The target was a response regulator, or one domain of it, from the family of proteins that relay signals in two-component systems. The site was a mostly helical surface with a nonpolar middle and charged side chains around its rim.

Target sequence: MTYTMLIVDDSRVSRLMIRTLVATQRPHWHFLEASNTQEAIDHAIRESIQLAAMDLNTSSIDGFEAARQLHALQDDTKIVLLTANVEQSVRERAQHAQLHFIGKPVTEQTVADMLAIAEG

Starting binder, a 74-residue minibinder: SPLMKKLKKLARKLVPLYNELQGLQDFVKKNKKKGEDTEYQEKKIEKLEDIIEPVMEEIEETKEKIKEEIAEEN

Predicted starting complex, target first:
Amino acid sequence: MTYTMLIVDDSRVSRLMIRTLVATQRPHWHFLEASNTQEAIDHAIRESIQLAAMDLNTSSIDGFEAARQLHALQDDTKIVLLTANVEQSVRERAQHAQLHFIGKPVTEQTVADMLAIAEG
Amino acid sequence: SPLMKKLKKLARKLVPLYNELQGLQDFVKKNKKKGEDTEYQEKKIEKLEDIIEPVMEEIEETKEKIKEEIAEEN
């Protein structure tokens, strides 16, 4: 099955790293990139998205609000919030909002976990 | 494919570099809010970006070569 993955992060380095690691394991997947919430929502208006990875730490992007807006457009998209903040309260908030949550730093295991979420 | 293996190696090289960059950026963000001097870390960020940029360029070049291979096969 061919998936479309959206990567939301204001760091070009981060987006290229994640995209490349995923592409080497899923070479036929399609990729969309956004540097902010508005760009992410613009993509979701135009295209079906199966997996979205959203970075909470790199800007004033409110990842929970961006996820809420994305799910208002596409409620079956798997959304993964990437954050250095692994406090239990953040984990519980993510579970309550039906979002997946993976702690930084990003590793090859982080990518494997995102793929399992998307394909699970 | 040899190009796909090269791409994977380049991405693996980028992982620790990006994680160090992000750690420095988070340190600067947190400590500037407190009014701390972060000039040392800001200079390290600049040096690290200079190291990262050629790796990113090689990733993009390798991706373009892979696209060309796929287009020629079809």
């Amino acid at each position: 099955m061919t998936y479309t993955m959206l990567i939301v992060d204001d760091s070009r380095v981060s987006r290229l790293m994640i995209r490349t690691l995923v592409a080497t394991q899923r070479p036929h997947w399609h990729f969309l990139e956004a540097s902010n919430t508005q760009e992410a929502i613009d993509h979701a208006i135009r295209e079906s998205i199966q997996l979205a990875a959203m970075d909470l730490n790199t800007s004033s992007i409110d990842g929970f609000e961006a996820a809420r807006q994305l799910h208002a457009l596409q409620d079956d998209t798997k959304i993964v919030l990437l954050t250095a903040n692994v406090e239990q309260s953040v984990r519980e908030r993510a579970q309550h909002a039906q979002l997946h949550f993976i702690g930084k730093p990003v590793t090859e295991q982080t990518v494997a976990d995102m793929l399992a979420i998307a394909e699970g | 494919s040899p190009l796909m293996k090269k791409l994977k190696k380049l991405a693996r090289k980028l992982v620790p570099l990006y994680n160090e960059l992000q750690g420095l950026q988070d340190f600067v963000k947190k400590n500037k809010k407190k009014g701390e001097d972060t000039e040392y870390q800001e200079k390290k960020i600049e040096k690290l970006e200079d190291i990262i940029e050629p790796v990113m360029e090689e990733i993009e070049e390798t991706k373009e070569k892979i696209k060309e291979e796929i287009a020629e096969e079809n």

Nothing was measured in a laboratory: every structure was predicted, and each effect was judged from the modelled interface.

The binder met the site with two helices, which covered target V13, L16, M17, T20, L21 and T24. At the edges, binder R12 formed a salt bridge with target E108, and binder E53 with target R12. Each step made one change to the best design so far, and only improvements were carried forward.

The first step was I59M, on the binder's second helix, where the isoleucine rested against target L16. Predicted binding was reduced. Methionine still reached L16, while elsewhere binder Q22 stopped packing against target K104. The contacts explain little here, though a compact, branched side chain may have fitted better than a long, flexible one.

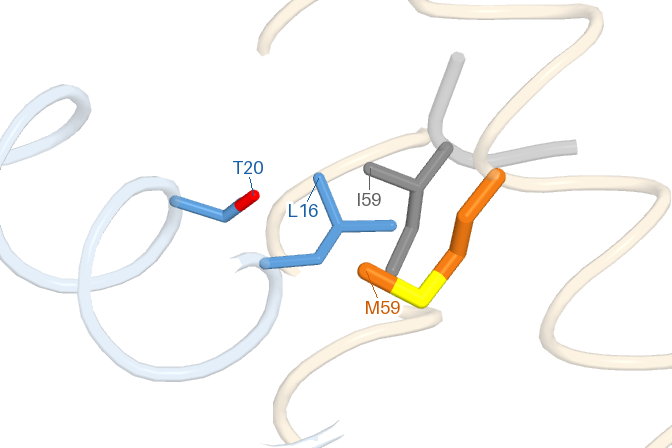
Binder change I59M beside target L16 and T20, with the old side chain in gray, the new one in orange and target residues in blue. Throughout, dashed lines are the polar contacts of just the one model drawn; the discussion ignores those that don't recur across predictions.

K33G removed a first-helix lysine that had no lasting contact with the target. Predicted binding was essentially unchanged. Glycine made no contact either, so this side chain probably contributed little to the interface.

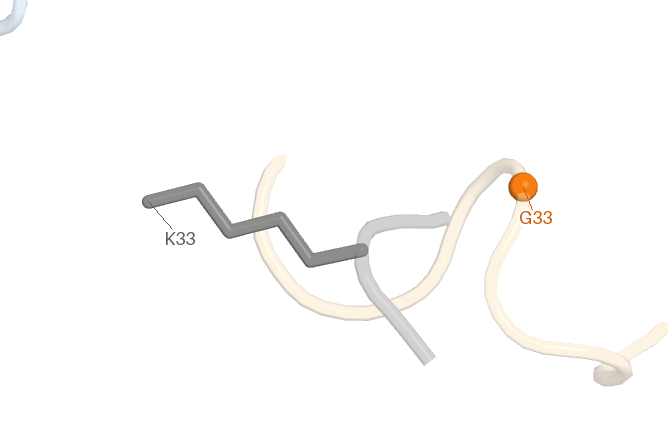
Binder change K33G, with the old binder laid onto the new pose and no target residue near enough to draw.

N19M replaced a first-helix asparagine that lay against target P105 and hydrogen-bonded to the backbone of target V106. The modelled interaction got much weaker. Methionine kept the P105 contact, but its side chain could not supply the hydrogen bond. Binder A11 and Q22 also lost their packing with target T20 and K104, while binder E60 paired with target R19 and binder I70 reached target H28. A longer, nonpolar side chain beside this loop may have disturbed the binder's seating, with the missing bond perhaps adding to the cost.

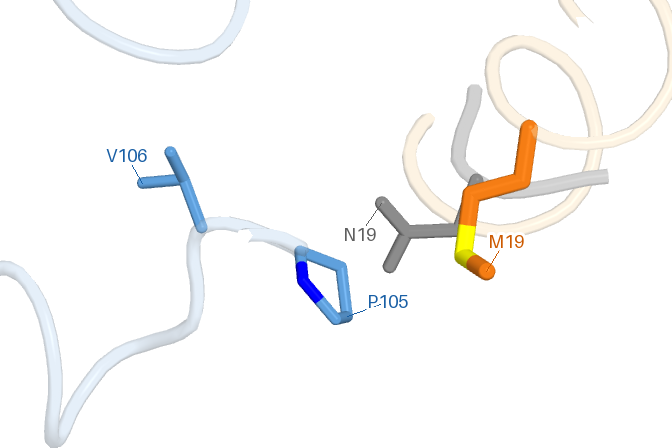
Binder change N19M beside target P105 and V106.

Next, N31Q lengthened a first-helix side chain that stood clear of the target. The design came out about level in the prediction. Glutamine also stayed clear. Binder Q22 lost its packing with target K104 here too, which suggests that this contact was dispensable.

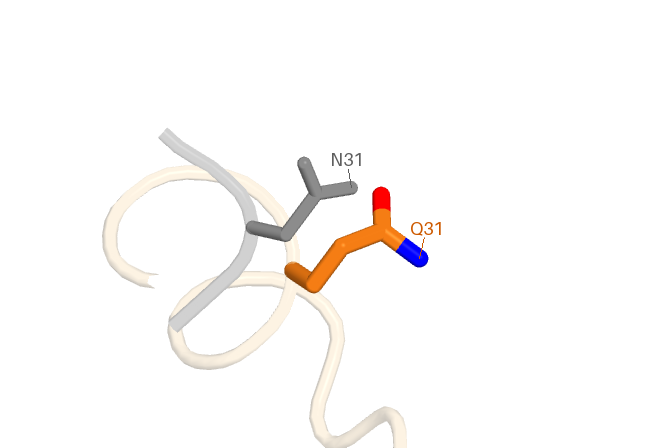
Binder change N31Q, with no target residue close enough to show.

A11S added a hydroxyl to a first-helix alanine tucked against target T20 and L21. Predicted binding was far weaker. Serine touched the same residues, so the contacts alone do not account for the drop. A likely reason is that burying a hydroxyl beside a leucine strips it of water without offering a good hydrogen bond in return.

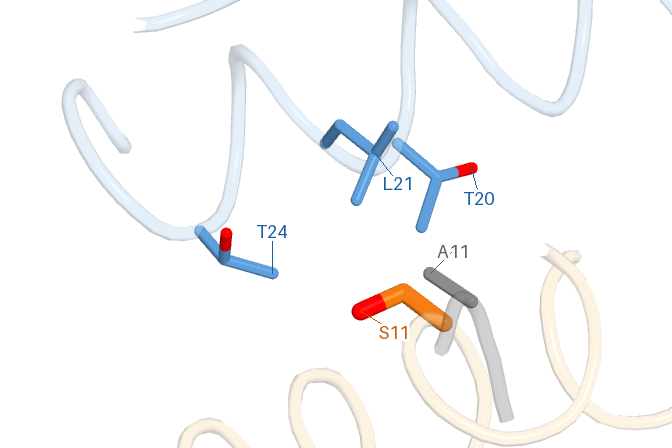
Binder change A11S with target T20, L21 and T24.

D26N neutralized a first-helix aspartate that had no stable partner on the target. This made little difference to predicted binding. Asparagine found no partner either, and binder Q22 again slipped off target K104 at no evident cost.

Before D26N, one step had been made on the second helix, M56Y, where the methionine lay across target R12, V13 and L16. That design came out far behind in the prediction. The binder could not be placed reliably, so no contacts can be assigned to the tyrosine. Its rigid ring may have been unable to follow a surface that flexible methionine could.

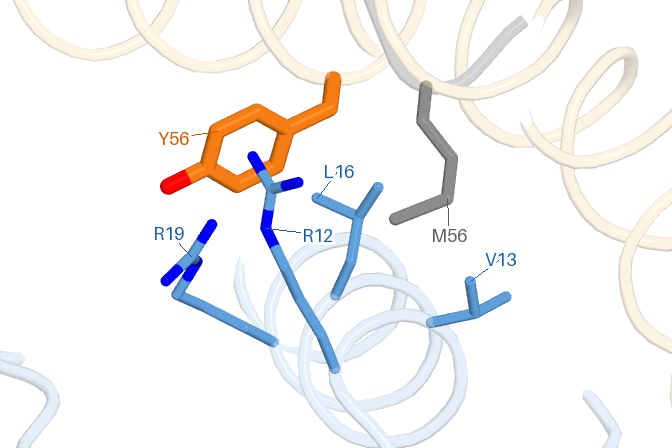
Binder change M56Y with target R12, V13, L16 and R19.

Neither M56Y nor the D26N step that followed it was carried forward, so the starting binder remained the best design so far.

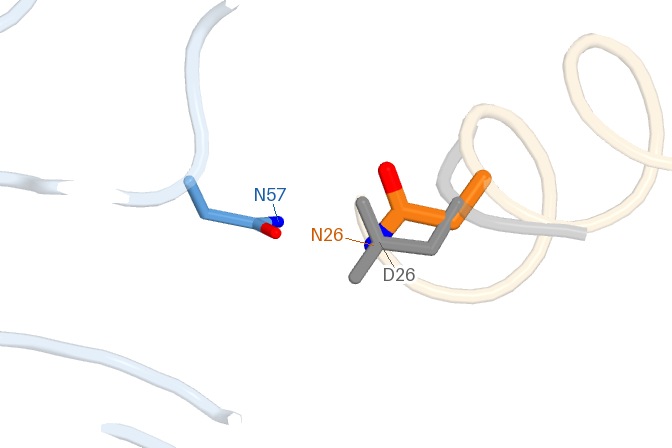
Binder change D26N near target N57.

K67E reversed the charge of a second-helix lysine that did not engage the target. The modelled interaction stayed about as strong. Glutamate likewise made no steady contact, so either charge was probably left facing water.

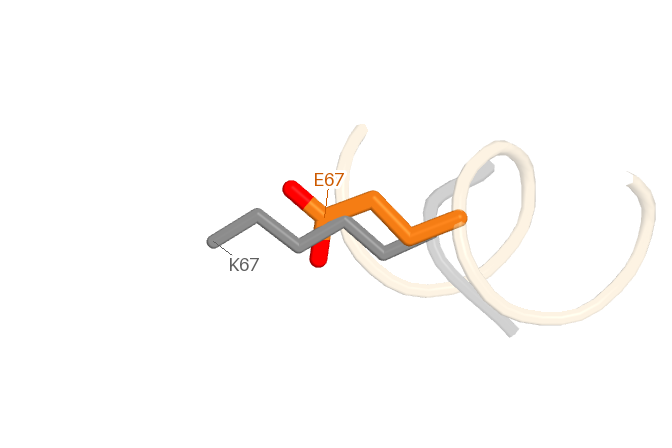
Binder change K67E, with no target residue within drawing distance.

M56F put phenylalanine in place of the methionine spanning target R12, V13 and L16. Predicted binding was greatly reduced. The ring touched target R12 and L16 but missed V13. Contacts shifted elsewhere too: binder A11 left target T20 and L21, and binder R12 stopped packing against target E108. Meanwhile binder V15 met target L21, binder Y18 hydrogen-bonded to target S14, and binder I70 reached target H28. Since both aromatic replacements fared badly, the likely problem was the bulk and shape of the ring, more than tyrosine's hydroxyl.

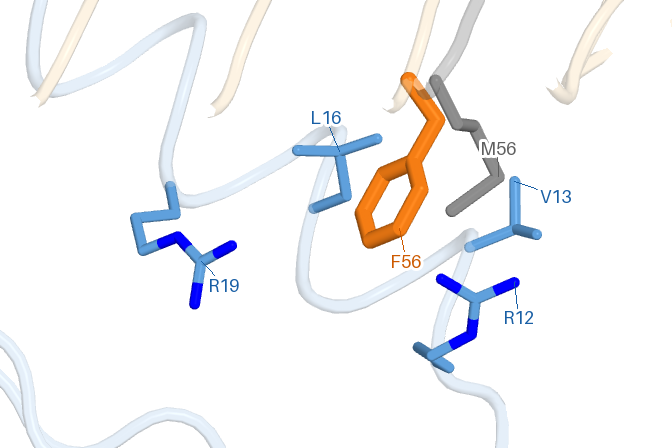
Binder change M56F with target R12, V13, L16 and R19.

E60L replaced a second-helix glutamate that only grazed target L16. Predicted binding held steady. Leucine did settle against L16, a reminder that an added nonpolar contact need not bring a net gain.

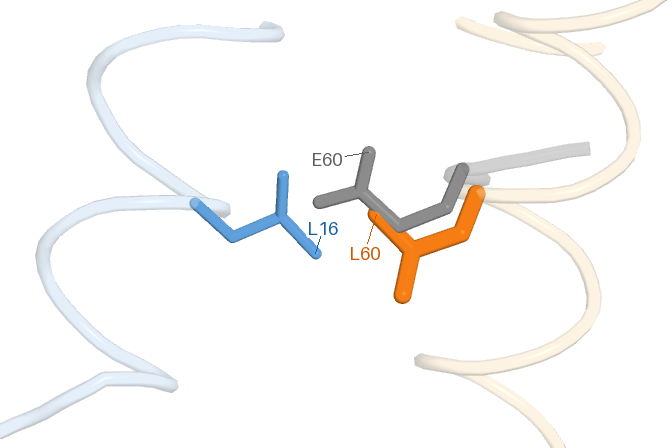
Binder change E60L beside target L16.

K63M exchanged a second-helix lysine whose positive charge sat close to that of target R19. Predicted binding was improved, and this became the best design so far. Methionine lay against target R19 and T20. Binder V15 gained contact with target L21, binder I70 with target P27, and binder E60 formed a salt bridge with target R12. In exchange, binder A11 lost its packing with target T20 and L21, as did binder R12 with target E108. The change plausibly removed a repulsion while giving the hydrocarbon part of the arginine a nonpolar neighbour, though this step cannot separate the two effects.

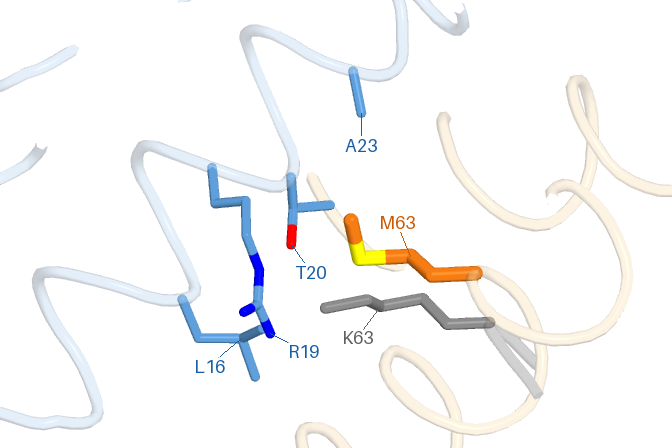
Binder change K63M with target L16, R19, T20 and A23.

With M63 in place, K29E reversed the charge of a first-helix lysine that brushed target S59. The design came out roughly even in the prediction. Glutamate had no lasting contact, so that faint touch apparently mattered little.

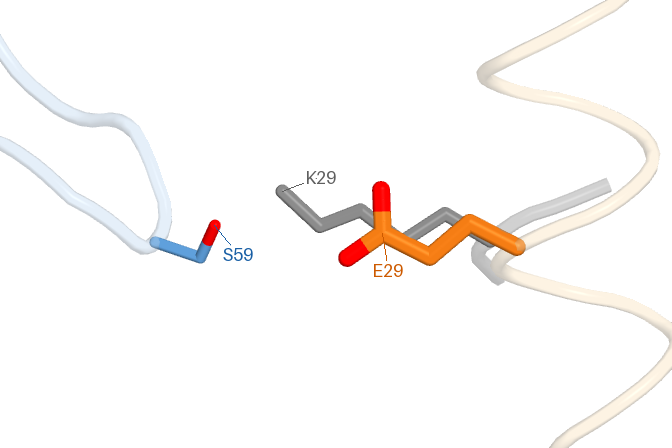
Binder change K29E near target S59.

P16V replaced a proline within the first helix that made no steady contact with the target. The modelled interaction got stronger, and V16 was carried forward alongside M63. Valine did not engage the target either, and the salt bridge from binder E60 to target R12 was lost, so the contacts do not explain the gain. Proline lacks the backbone NH needed for helical hydrogen bonding and often bends a helix. Removing it may have helped the helix present binder L14, V15 and Y18 to the site.

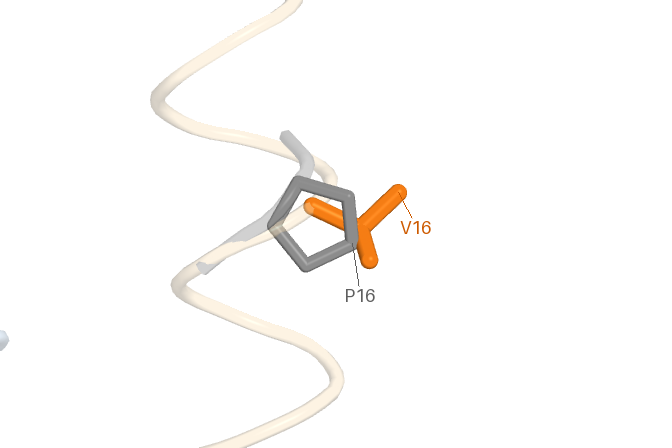
Binder change P16V, with no target residue near enough to draw.

Y18H altered a first-helix tyrosine that covered target V13, S14 and M17. Predicted binding was about the same. Histidine kept those neighbours and added a hydrogen bond to S14, which may have offset its smaller surface.

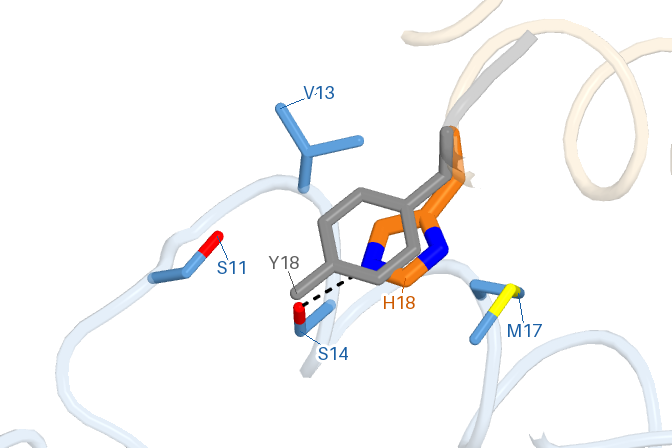
Binder change Y18H with target S11, V13, S14 and M17.

N19S shortened the first-helix asparagine, which by now only skimmed target P105. The modelled interaction was effectively unchanged. Serine had no steady contact. The earlier hydrogen bond to target V106 was already absent, so there was probably little to lose, and a small side chain would avoid the crowding suspected with methionine.

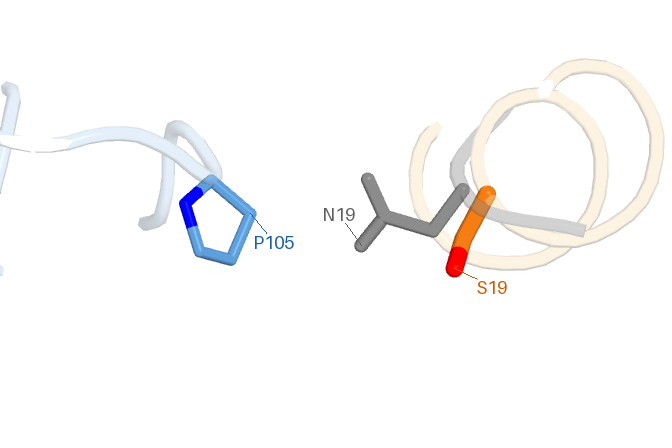
Binder change N19S beside target P105.

Y18N substituted a small amide for the tyrosine ring over target V13, S14 and M17. This design came out neither ahead nor behind in the prediction. Asparagine touched V13 and M17 and hydrogen-bonded to S14, which also gained a hydrogen bond with binder Q22. As with histidine, polar bonding may have compensated for reduced bulk.

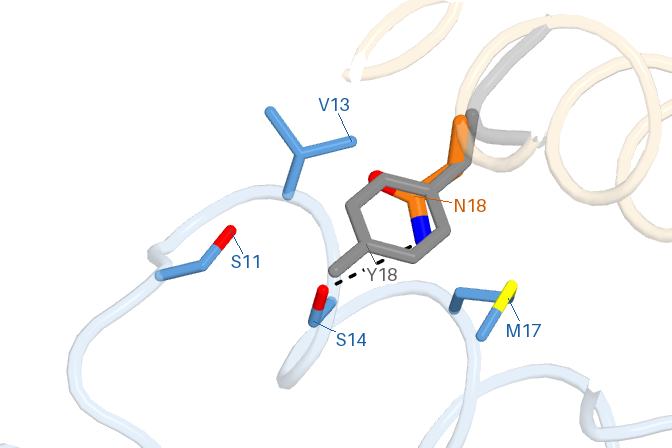
Binder change Y18N with target S11, V13, S14 and M17.

The best design overall carried K63M and P16V. Its predicted binding was far stronger than that of the starting binder, and its interface was modelled with confidence.

Final binder: SPLMKKLKKLARKLVVLYNELQGLQDFVKKNKKKGEDTEYQEKKIEKLEDIIEPVMEEIEETMEKIKEEIAEEN

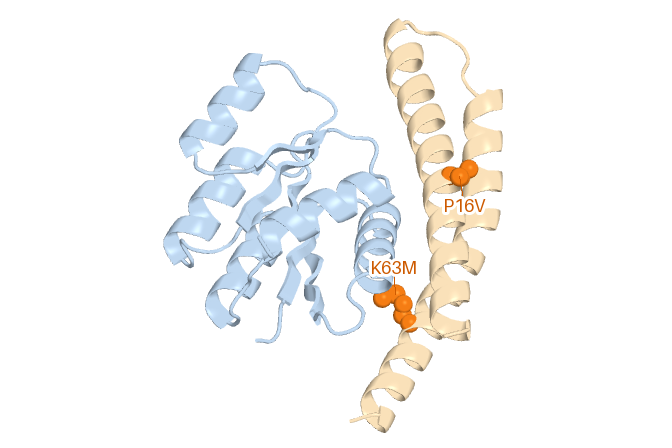
The whole final complex, with the target in pale blue, the binder in pale orange and the changed side chains, V16 and M63, as orange spheres.

For this target, the predictions favored a largely nonpolar face built from two helices. On the binder's first helix, M4, L7, K8, A11, L14 and V15 covered target M17, T20, L21 and T24. On the second, I52, M56 and I59 covered target V13 and L16, and I70 reached the target loop at P27 and H28. Salt bridges from binder R12 and E53 flanked this face, though no step tested them.

Within the binder, the predictions preferred a small nonpolar residue at 11, flexible methionine at 56, isoleucine over methionine at 59, an uncharged, nonpolar side chain at 63, and valine over proline at 16. Position 18 accepted tyrosine or smaller residues that hydrogen-bonded to target S14. They disfavored a hydroxyl at binder position 11, aromatic rings at 56, methionine at 19, and a positive charge facing target R19.